How does an antibody grip a surface where greasy and charged side chains lie side by side? This site on the chromophore lyase CpcT/CpeT of Paulinella chromatophora mixes both across its strands and loops. Covering a nonpolar patch can strip water from the charges beside it, a cost that a binder has to repay.

The target sequence is: MSASLSQLVHQLSARFNNQQQAFDNPPLYAHIVVNCRPLVHLLPGSLLIEQSYAMDPLKPYRIRVLRAQTRDEKLIIFSYSLSDEQKYWGSVYEPERMLKIEEKDLQAIEGCNYIVRKKNSNFIGEVEPGCRCLVDRKGVTTYIVSKFELTNKGEMRTLDRGHNPVTHEQLWGSLGGVFEFNRTTDFSKEIPYDWIEEWKK

The starting antibody Fv is: VH: QVQLVQSGSELKKPGASVKVSCKASGYTFTSYDMNWVRQAPGQGLEWMGWINPRTGDTTYAQGFTGRFVFSLDTSVSTAYLQISSLKAEDTAVYYCAREFWSDYEDFDYWGQGTLVTVSS VL: DIQLTQSPSFLSASVGDRVTITCRASQGIDYYLAWYQQKPGKAPKLLIYDASTLQSGVPSRFSGSGSGTEFTLTISSLQPEDFATYYCQQYNNWPTFGGGTKVEIK

The predicted pose of the binder on its target:
């Protein structure tokens, strides 16, 4: 299990881009950049994630802190919001600004954790069940259905949908396909050796 | 809208072959695995296996590793089930079904089913 | 293979009744369980996945619960259109289906 946790954090620690998909399929897929980078000064497994449109990379539409851990023999990615999100926009490009994020700035987001399973050499993550991950989007409160796959070749596939909490109707997100990202920058060498030793028990 | 449209019913004699088609529309065909499910008359549902439309890789459930062959034509977003050396016990409705996510095997969209009847 | 046992096999109820169907797994499957509704001559329709998550477009009178080896599907107020056979299906490993529960409305 500790080897799988290390692999998961290594594979998450990257910049991902769906440029091929976006350029091959206009206007079906927005051109997205996902940056996921170790917060080396925080608890083991902590990552800053910024999701942005490629044409506006310093104004992410989502910024979160993730923390990958093993709990009860399961891989879990805990989700945290930042107390002042806009203050930290673009920090994923500036390591000195990332160092200013402190544990006290993190607020756990109930119901928004990912349960991760390893299937063959791939990781599959899904927001925990219960329809409890609530977000506001375009003025409407929705619960999120969110899934991702990480391959050992550095690919990432994601699906995100928002649903009405009462009717369960899908109100936004993917209709016919998944976002398909390639790894464009590797941040895995930034993972502290101390984290790897901590996971070995 | 996601749709899976299957070919029409078939009446066959024992020893013959049949090829059932499942044409997909409304989604990216190569993003989701295609599954086949059998339902004999008056019986429950039985998973037969799956095919990965990105790679062509197949997995067959126990009991389906011989006469049953899954294939694809990605240029027309179509999956196929071929059954050779048909037996009377192959009489069933055969469904294609899309996985909700390619590494989870819950099935969010199903074809209408194809009845294959094998009688002498 | 993971076997799923549904109970009851048959169920007769009146419109407005609360209906509960049970699915038991032969080994732990965490929450990797789906429920399907199948009407005569039609393909199965996904109702619930991940034990408790309602599929888009499914009426809220349907709900699911359970984890591990014991799961239930509940219809809080049975409607005439709910006459069908209901199947559970696990996907913790190679998919297997329960034997089905036929619901008849009186």
């Amino acid at each position: 299990m500790s080897a799988s946790l290390s692999q998961l954090v290594h594979q998450l620690s990257a910049r991902f881009n769906n440029q091929q998909q976006a350029f091959d399929n206009p206007p079906l897929y927005a051109h997205i950049v996902v940056n996921c980078r170790p917060l080396v000064h925080l608890l083991p497994g902590s990552l800053l994630i910024e999701q942005s449109y490629a044409m506006d990379p310093l104004k992410p539409y989502r910024i979160r802190v993730l923390r990958a851990q093993t709990r009860d023999e399961k891989l879990i990615i805990f989700s945290y919001s930042l107390s002042d999100e806009q203050k930290y926009w673009g920090s994923v490009y500036e390591p000195e600004r990332m160092l200013k994020i402190e544990e006290k700035d993190l607020q756990a987001i109930e119901g928004c954790n990912y349960i991760v399973r390893k299937k063959n050499s791939n990781f599959i993550g899904e927001v925990e069940p219960g329809c409890r991950c609530l977000v506001d989007r375009k003025g409407v409160t929705t619960y999120i259905v969110s899934k991702f796959e990480l391959t050992n070749k550095g690919e990432m596939r994601t699906l995100d949908r928002g649903h009405n909490p009462v009717t369960h109707e899908q109100l936004w997100g993917s209709l016919g396909g998944v976002f398909e990202f390639n790894r464009t920058t590797d941040f895995s060498k930034e993972i502290p050796y101390d984290w790897i030793e901590e996971w070995k028990k | 809208q996601v749709q899976l449209v299957q070919s029409g019913s078939e009446l066959k004699k024992p020893g013959a072959s049949v090829k059932v088609s499942c044409k997909a529309s409304g989604y990216t065909f190569t993003s989701y695995d295609m599954n086949w499910v059998r339902q004999a008359p008056g019986q429950g549902l039985e998973w037969m296996g799956w095919i990965n439309p990105r790679t062509g890789d197949t997995t067959y459930a126990q009991g389906f590793t011989g006469r049953f062959v899954f294939s694809l034509d990605t240029s027309v977003s179509t999956a196929y089930l071929q059954i050779s050396s048909l037996k009377a016990e192959d009489t069933a409705v055969y469904y294609c079904a899309r996985e909700f996510w390619s590494d989870y095997e819950d099935f969010d969209y199903w074809g209408q089913g194809t009845l294959v009847t094998v009688s002498s | 293979d993971i076997q799923l046992t549904q109970s009851p096999s048959f169920l007769s109820a009146s419109v407005g009744d609360r209906v509960t169907i049970t699915c038991r797994a032969s080994q732990g499957i965490d929450y990797y369980l789906a429920w399907y509704q199948q009407k005569p001559g039609k393909a199965p329709k996904l109702l619930i996945y991940d034990a408790s998550t309602l599929q888009s477009g499914v009426p809220s009178r349907f709900s699911g619960s359970g984890s591990g080896t014991e799961f239930t599907l509940t219809i809080s107020s049975l409607q005439p259109e709910d006459f069908a056979t209901y199947y559970c299906q696990q996907y913790n490993n190679w998919p297997t289906f329960g034997g089905g529960t036929k619901v008849e409305i009186k």

All structures and outcomes here are computed, with no laboratory measurement behind them. Numbering runs sequentially along each chain. Binder residues are marked VH or VL, and unmarked residues belong to the target.

## Mutant 1

Is VH F100E + VH D103Y + VL D50R predicted to bind about as well as the starting design? No, it probably binds worse.

The substitutions trade a ring for an acid and an acid for a ring in CDR-H3, and reverse a charge in CDR-L2. Neither antibody can be placed reliably on the target, so contacts cannot explain the result. The start remains the working design.

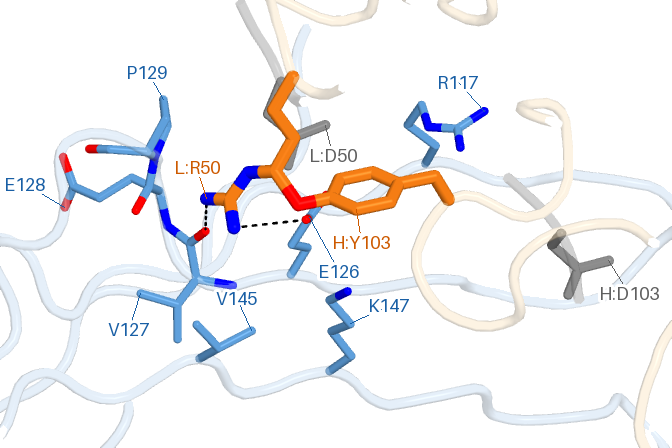
VL D50R and VH D103Y, with old side chains gray and new ones orange, near target R117, E126 and K147 in blue. Only one of the repeated predictions is pictured each time, with dashes for its possible hydrogen bonds; some don't hold up in repeat predictions, and the text doesn't count them.

## Mutant 2

Could VH F100D + VH D103G + VL D50Y give a tighter hold? No, the predicted hold stays similar.

CDR-H3 loses a ring and gains a flexible glycine, while CDR-L2 exchanges an acid for tyrosine. The binding geometry is still uncertain, and nothing is kept.

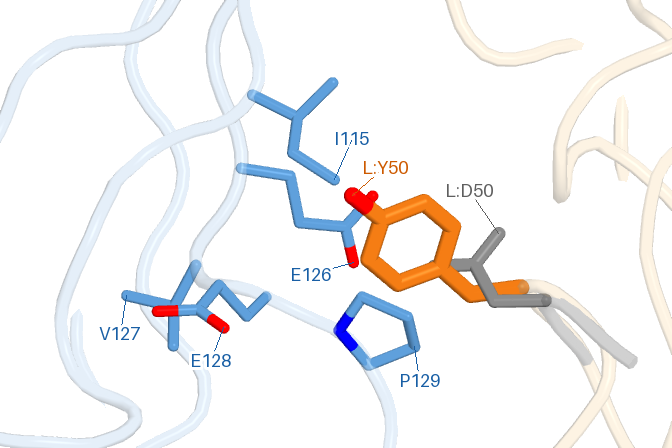
VL D50Y with target I115 and E126 to P129.

## Mutant 3

How would VH D103G + VL T53Y change engagement with the target? It weakens the modelled engagement.

Removing a CDR-H3 acid and enlarging a CDR-L2 side chain again yields no trustworthy complex to interpret. Both substitutions are dropped.

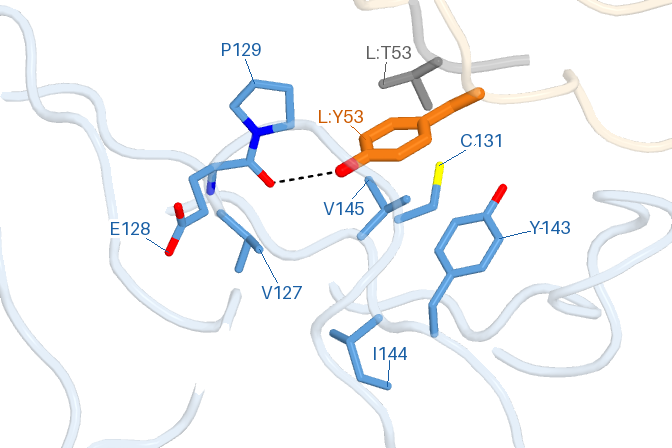
VL T53Y with target P129, C131, Y143 and V145.

## Mutant 4

Do VH D103G + VH D106A + VL D50Y and the working design bind about equally? No, the mutant is predicted to bind far better, and it becomes the working design.

A defined complex now appears. VL Y50 rests against E126 and P129 and hydrogen-bonds to the backbone of E126 and V127. Tyrosine offers both a flat face and a hydroxyl, whereas aspartate might be repelled by E126. In CDR-H3, VH G103 and VH A106 make no lasting target contact.

Tyrosine cannot take all the credit, however. Mutant 2 also carries VL Y50 and VH G103, so keeping VH F100, introducing VH A106, or both must also matter.

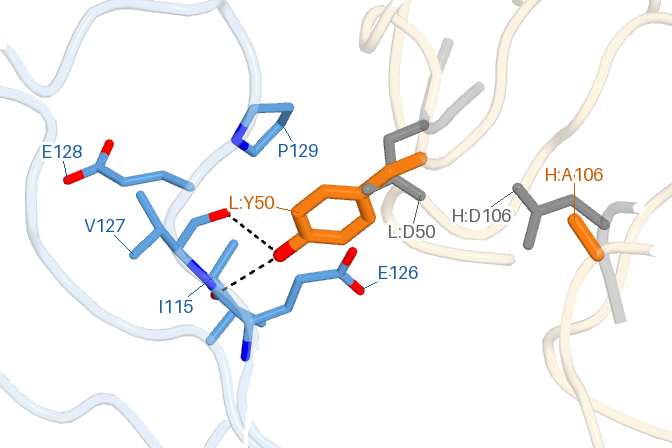
VL D50Y and VH D106A with target E126, V127 and P129.

## Mutant 5

Could VH S31F + VL Y32Q + VL Y49H + VL Y50K tighten the grip? No, the computed grip is far looser, and the mutant is discarded.

In the working design, VH S31 of CDR-H1 hydrogen-bonds to R157 and E180, VL Y32 of CDR-L1 lies against R117, and framework VL Y49 hydrogen-bonds to R161. Replacing these along with VL Y50 leaves no dependable placement. Losing three tyrosines plausibly costs both packing and hydrogen bonds, but the four effects cannot be separated.

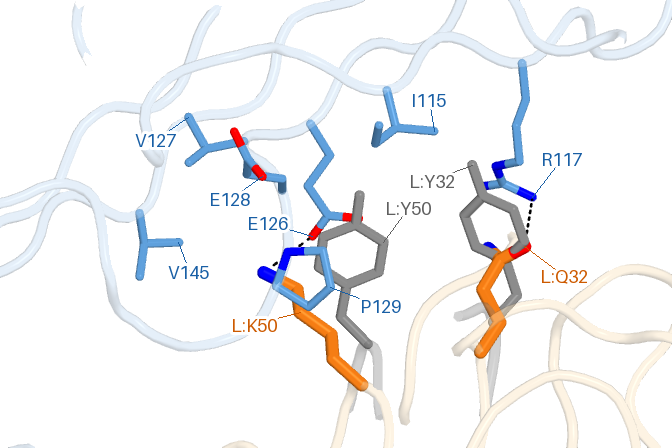
VL Y50K and VL Y32Q with target R117, E126 and P129.

## Mutant 6

What would VH R54Q + VH W101D + VL Y49S do to engagement? It greatly weakens predicted engagement, so the working design stands.

VH W101 in CDR-H3 covers K147, F148, E149, R157, T158, L159 and V178. Aspartate is too small to replace that ring and would bring negative charge near E149, a likely reason the complex becomes ill-defined. The tyrosine that bonds to R161 also goes, while VH R54 in CDR-H2 has no persistent contact to lose.

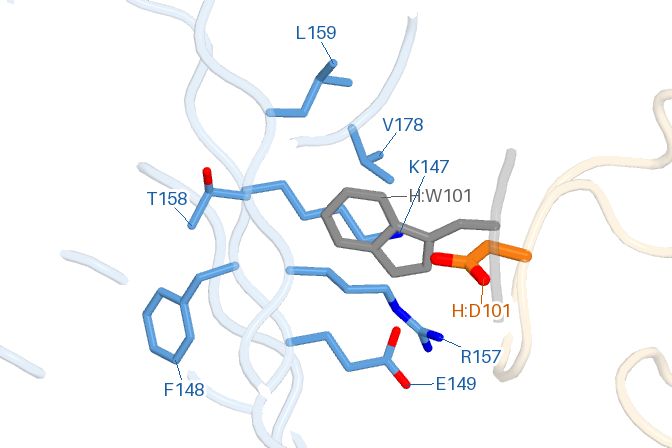
VH W101D with target K147, E149, R157, L159 and V178.

## Mutant 7

Is it true that VH A106Y binds about as well as the working design? Yes, the two are predicted to be about equal.

Alanine makes no regular contact, and tyrosine only grazes K147, although VH Y104 gains a backbone hydrogen bond to K119. A ring with so little to lie against apparently adds little, and alanine stays.

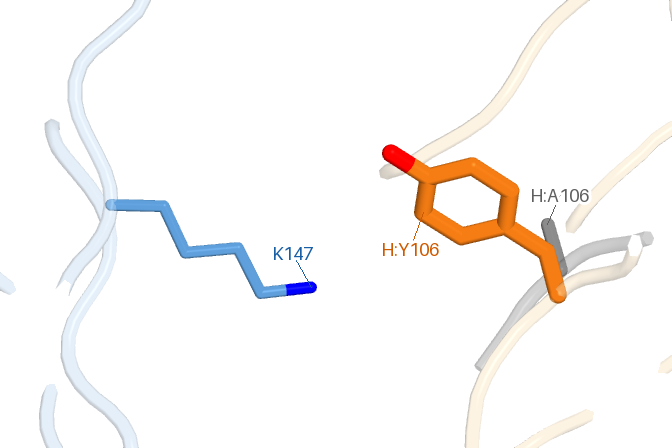
VH A106Y with target K147.

## Mutant 8

Could VH E99G + VH F100W + VH W101S + VH A106D hold the target more tightly? Yes, the modelled hold is far tighter, and all four substitutions carry forward.

Tryptophan effectively moves one place along CDR-H3. Where VH F100 meets K147 and L159, VH W100 also reaches F148 and E149, while VH S101 gives up the old tryptophan's broad contact. VH position 99 has no steady contact before or after, and the restored VH D106 just brushes K147. Elsewhere, VH S31 gains packing with V178 and VL T53 with C131, while VL S52 loses its bond to the G130 backbone.

The loop may simply sit better in this form, but the contacts do not explain so large a gain.

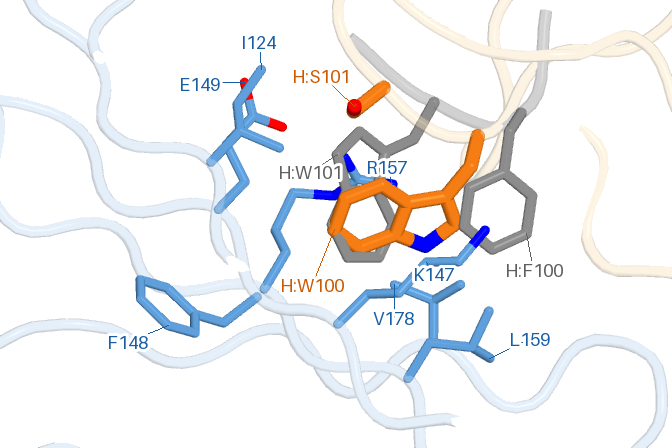
VH F100W and VH W101S with target K147, F148, E149 and L159.

## Mutant 9

Does VH S31N + VH W100D + VH S102Y leave binding about where it is? No, predicted binding is far worse, and the mutant is set aside.

The substitutions remove the ring over K147 and L159, the CDR-H3 serine bonded to E149, and the CDR-H1 serine touching R157, V178 and E180. No reliable arrangement remains. As in mutant 6, an acid replaces a well-packed ring, which makes it a suspect, though enlarging either serine could also hurt.

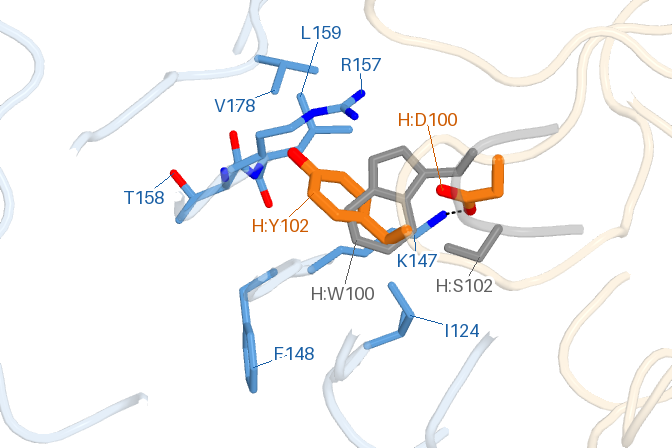
VH S102Y and VH W100D with target K147, R157 and L159, the old binder laid onto the new pose.

## Mutant 10

How would VH S101F + VH S102G + VH D106E alter engagement? Computed engagement is essentially unchanged, and the working design is retained.

VH F101 recovers the broad patch once covered by VH W101 and adds a backbone hydrogen bond to K147. Meanwhile, VH G102 loses serine's bond to E149, VH E106 loses touch with K147, and VH S31 loses its bond to R157. VH W100 exchanges F148 for R161. The gains and losses seem to cancel.

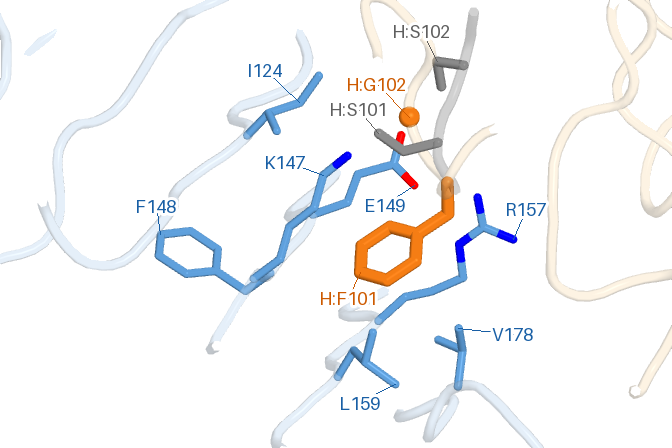
VH S101F and VH S102G with target I124, K147, E149 and R157.

## Mutant 11

Are VH W100F + VH S102G + VH E105Y and the working design evenly matched? No, the mutant is expected to bind better, and it takes over as the working design.

VH E105 in CDR-H3 sits close to another acid, E126. Tyrosine removes that like-charge pairing, lies against I124, E126 and K147, and hydrogen-bonds to the G125 backbone. VH F100 gives up tryptophan's contact with E149 but reaches V178 and R157, making a backbone hydrogen bond to the latter.

VH G102 loses its predecessor's bond to E149, yet VH R54 now forms a salt bridge there, and VL N92 gains a backbone bond to R117. Any of these changes may contribute.

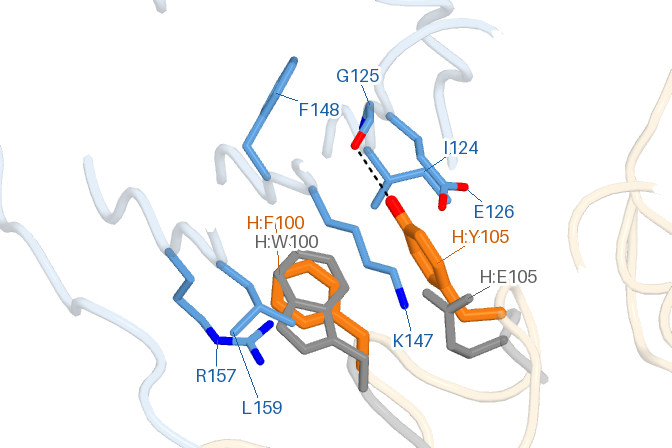
VH W100F and VH E105Y with target I124, G125, E126, K147 and R157.

## Mutant 12

Might VH S101Y + VH Y105E + VH D106E give a firmer hold? No, the predicted hold is similar, and none is adopted.

VH Y101 trades a hydrogen bond to E149 for packing against I124 and E149. VH E105 surrenders most of tyrosine's contacts but forms a salt bridge with K147, and VH E106 preserves the bridge that aspartate now makes there. Both glutamates also lie near E126, so attraction and repulsion may offset each other.

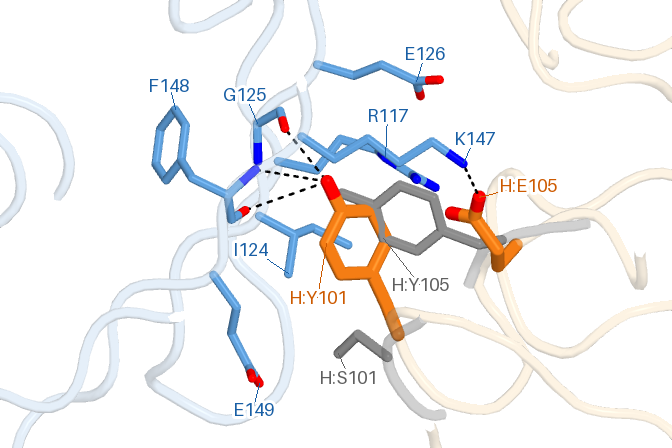
VH S101Y and VH Y105E with target I124, E126, K147 and E149.

## Mutant 13

How would engagement respond to VH T28V + VH Y105N + VL N92Q? It stays about the same in the prediction, so the working design continues.

In CDR-H1, VH V28 replaces a hydrogen bond to Y29 with packing. VL Q92 in CDR-L3 keeps the backbone bonds to R117 and K119, which need no particular side chain. VH N105 loses the ring's contacts but hydrogen-bonds to K147. Elsewhere, VH Y32 gains a bond to the L175 backbone and VH S101 loses one to E149. The ring at VH position 105 thus appears replaceable in this company.

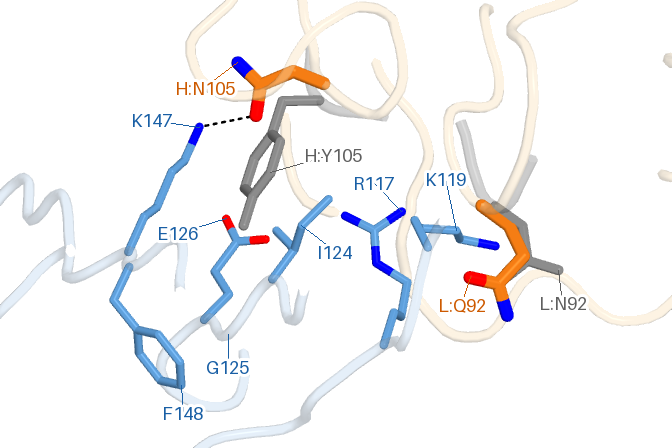
VH Y105N and VL N92Q with target R117, K119, E126 and K147.

## Mutant 14

Could VH F100W + VH D106E + VL T53R strengthen the hold? No, the modelled hold is looser, and the mutant is not kept.

VH W100 retains phenylalanine's contacts and adds T158, and VH E106 still pairs with K147. VL R53 leaves C131 for V145 and a salt bridge with E126, while VL S56 gains a bond to the Q170 backbone. However, the bonds from VH Y105 to G125 and from VL N92 to R117 disappear. Three larger side chains may shift the fit enough to outweigh the new contacts.

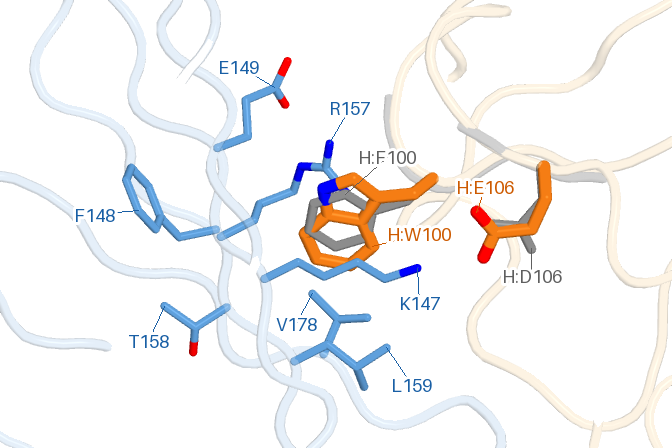
VH F100W and VH D106E with target K147, R157, T158 and L159.

## What the predictions favor

The best design is mutant 11, predicted to bind far better than the start. Its net changes are VH E99G + VH W101S + VH S102G + VH D103G + VH E105Y + VL D50Y.

Its sequence is: VH: QVQLVQSGSELKKPGASVKVSCKASGYTFTSYDMNWVRQAPGQGLEWMGWINPRTGDTTYAQGFTGRFVFSLDTSVSTAYLQISSLKAEDTAVYYCARGFSGGYYDFDYWGQGTLVTVSS VL: DIQLTQSPSFLSASVGDRVTITCRASQGIDYYLAWYQQKPGKAPKLLIYYASTLQSGVPSRFSGSGSGTEFTLTISSLQPEDFATYYCQQYNNWPTFGGGTKVEIK

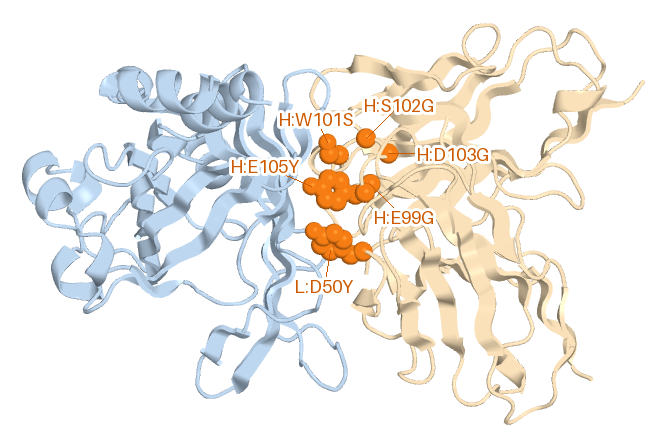
The final complex, with the target pale blue, the binder pale orange and side chains that differ from the start as orange spheres.

The predictions favor an aromatic ring at VH position 100, against K147, F148 and L159, and tyrosine at VL position 50, along E126 to P129. Small residues suit VH positions 99 and 101 to 103, although position 101 also tolerates a ring. Tyrosine fits VH position 105, as do polar replacements that engage K147 in the combinations tried.

Around this core, the modelled interface pairs opposite charges: VH R54 with E149, VH D106 with K147, and VL D30 with K74. VH S31 hydrogen-bonds to R157, while VH Y104, VL Y32, VL Y91 and VL N92 hydrogen-bond to R117.

The predictions argue against putting aspartate in place of a well-packed CDR-H3 ring, stripping several VL tyrosines at once, or assuming that a larger side chain or an extra salt bridge will tighten the hold.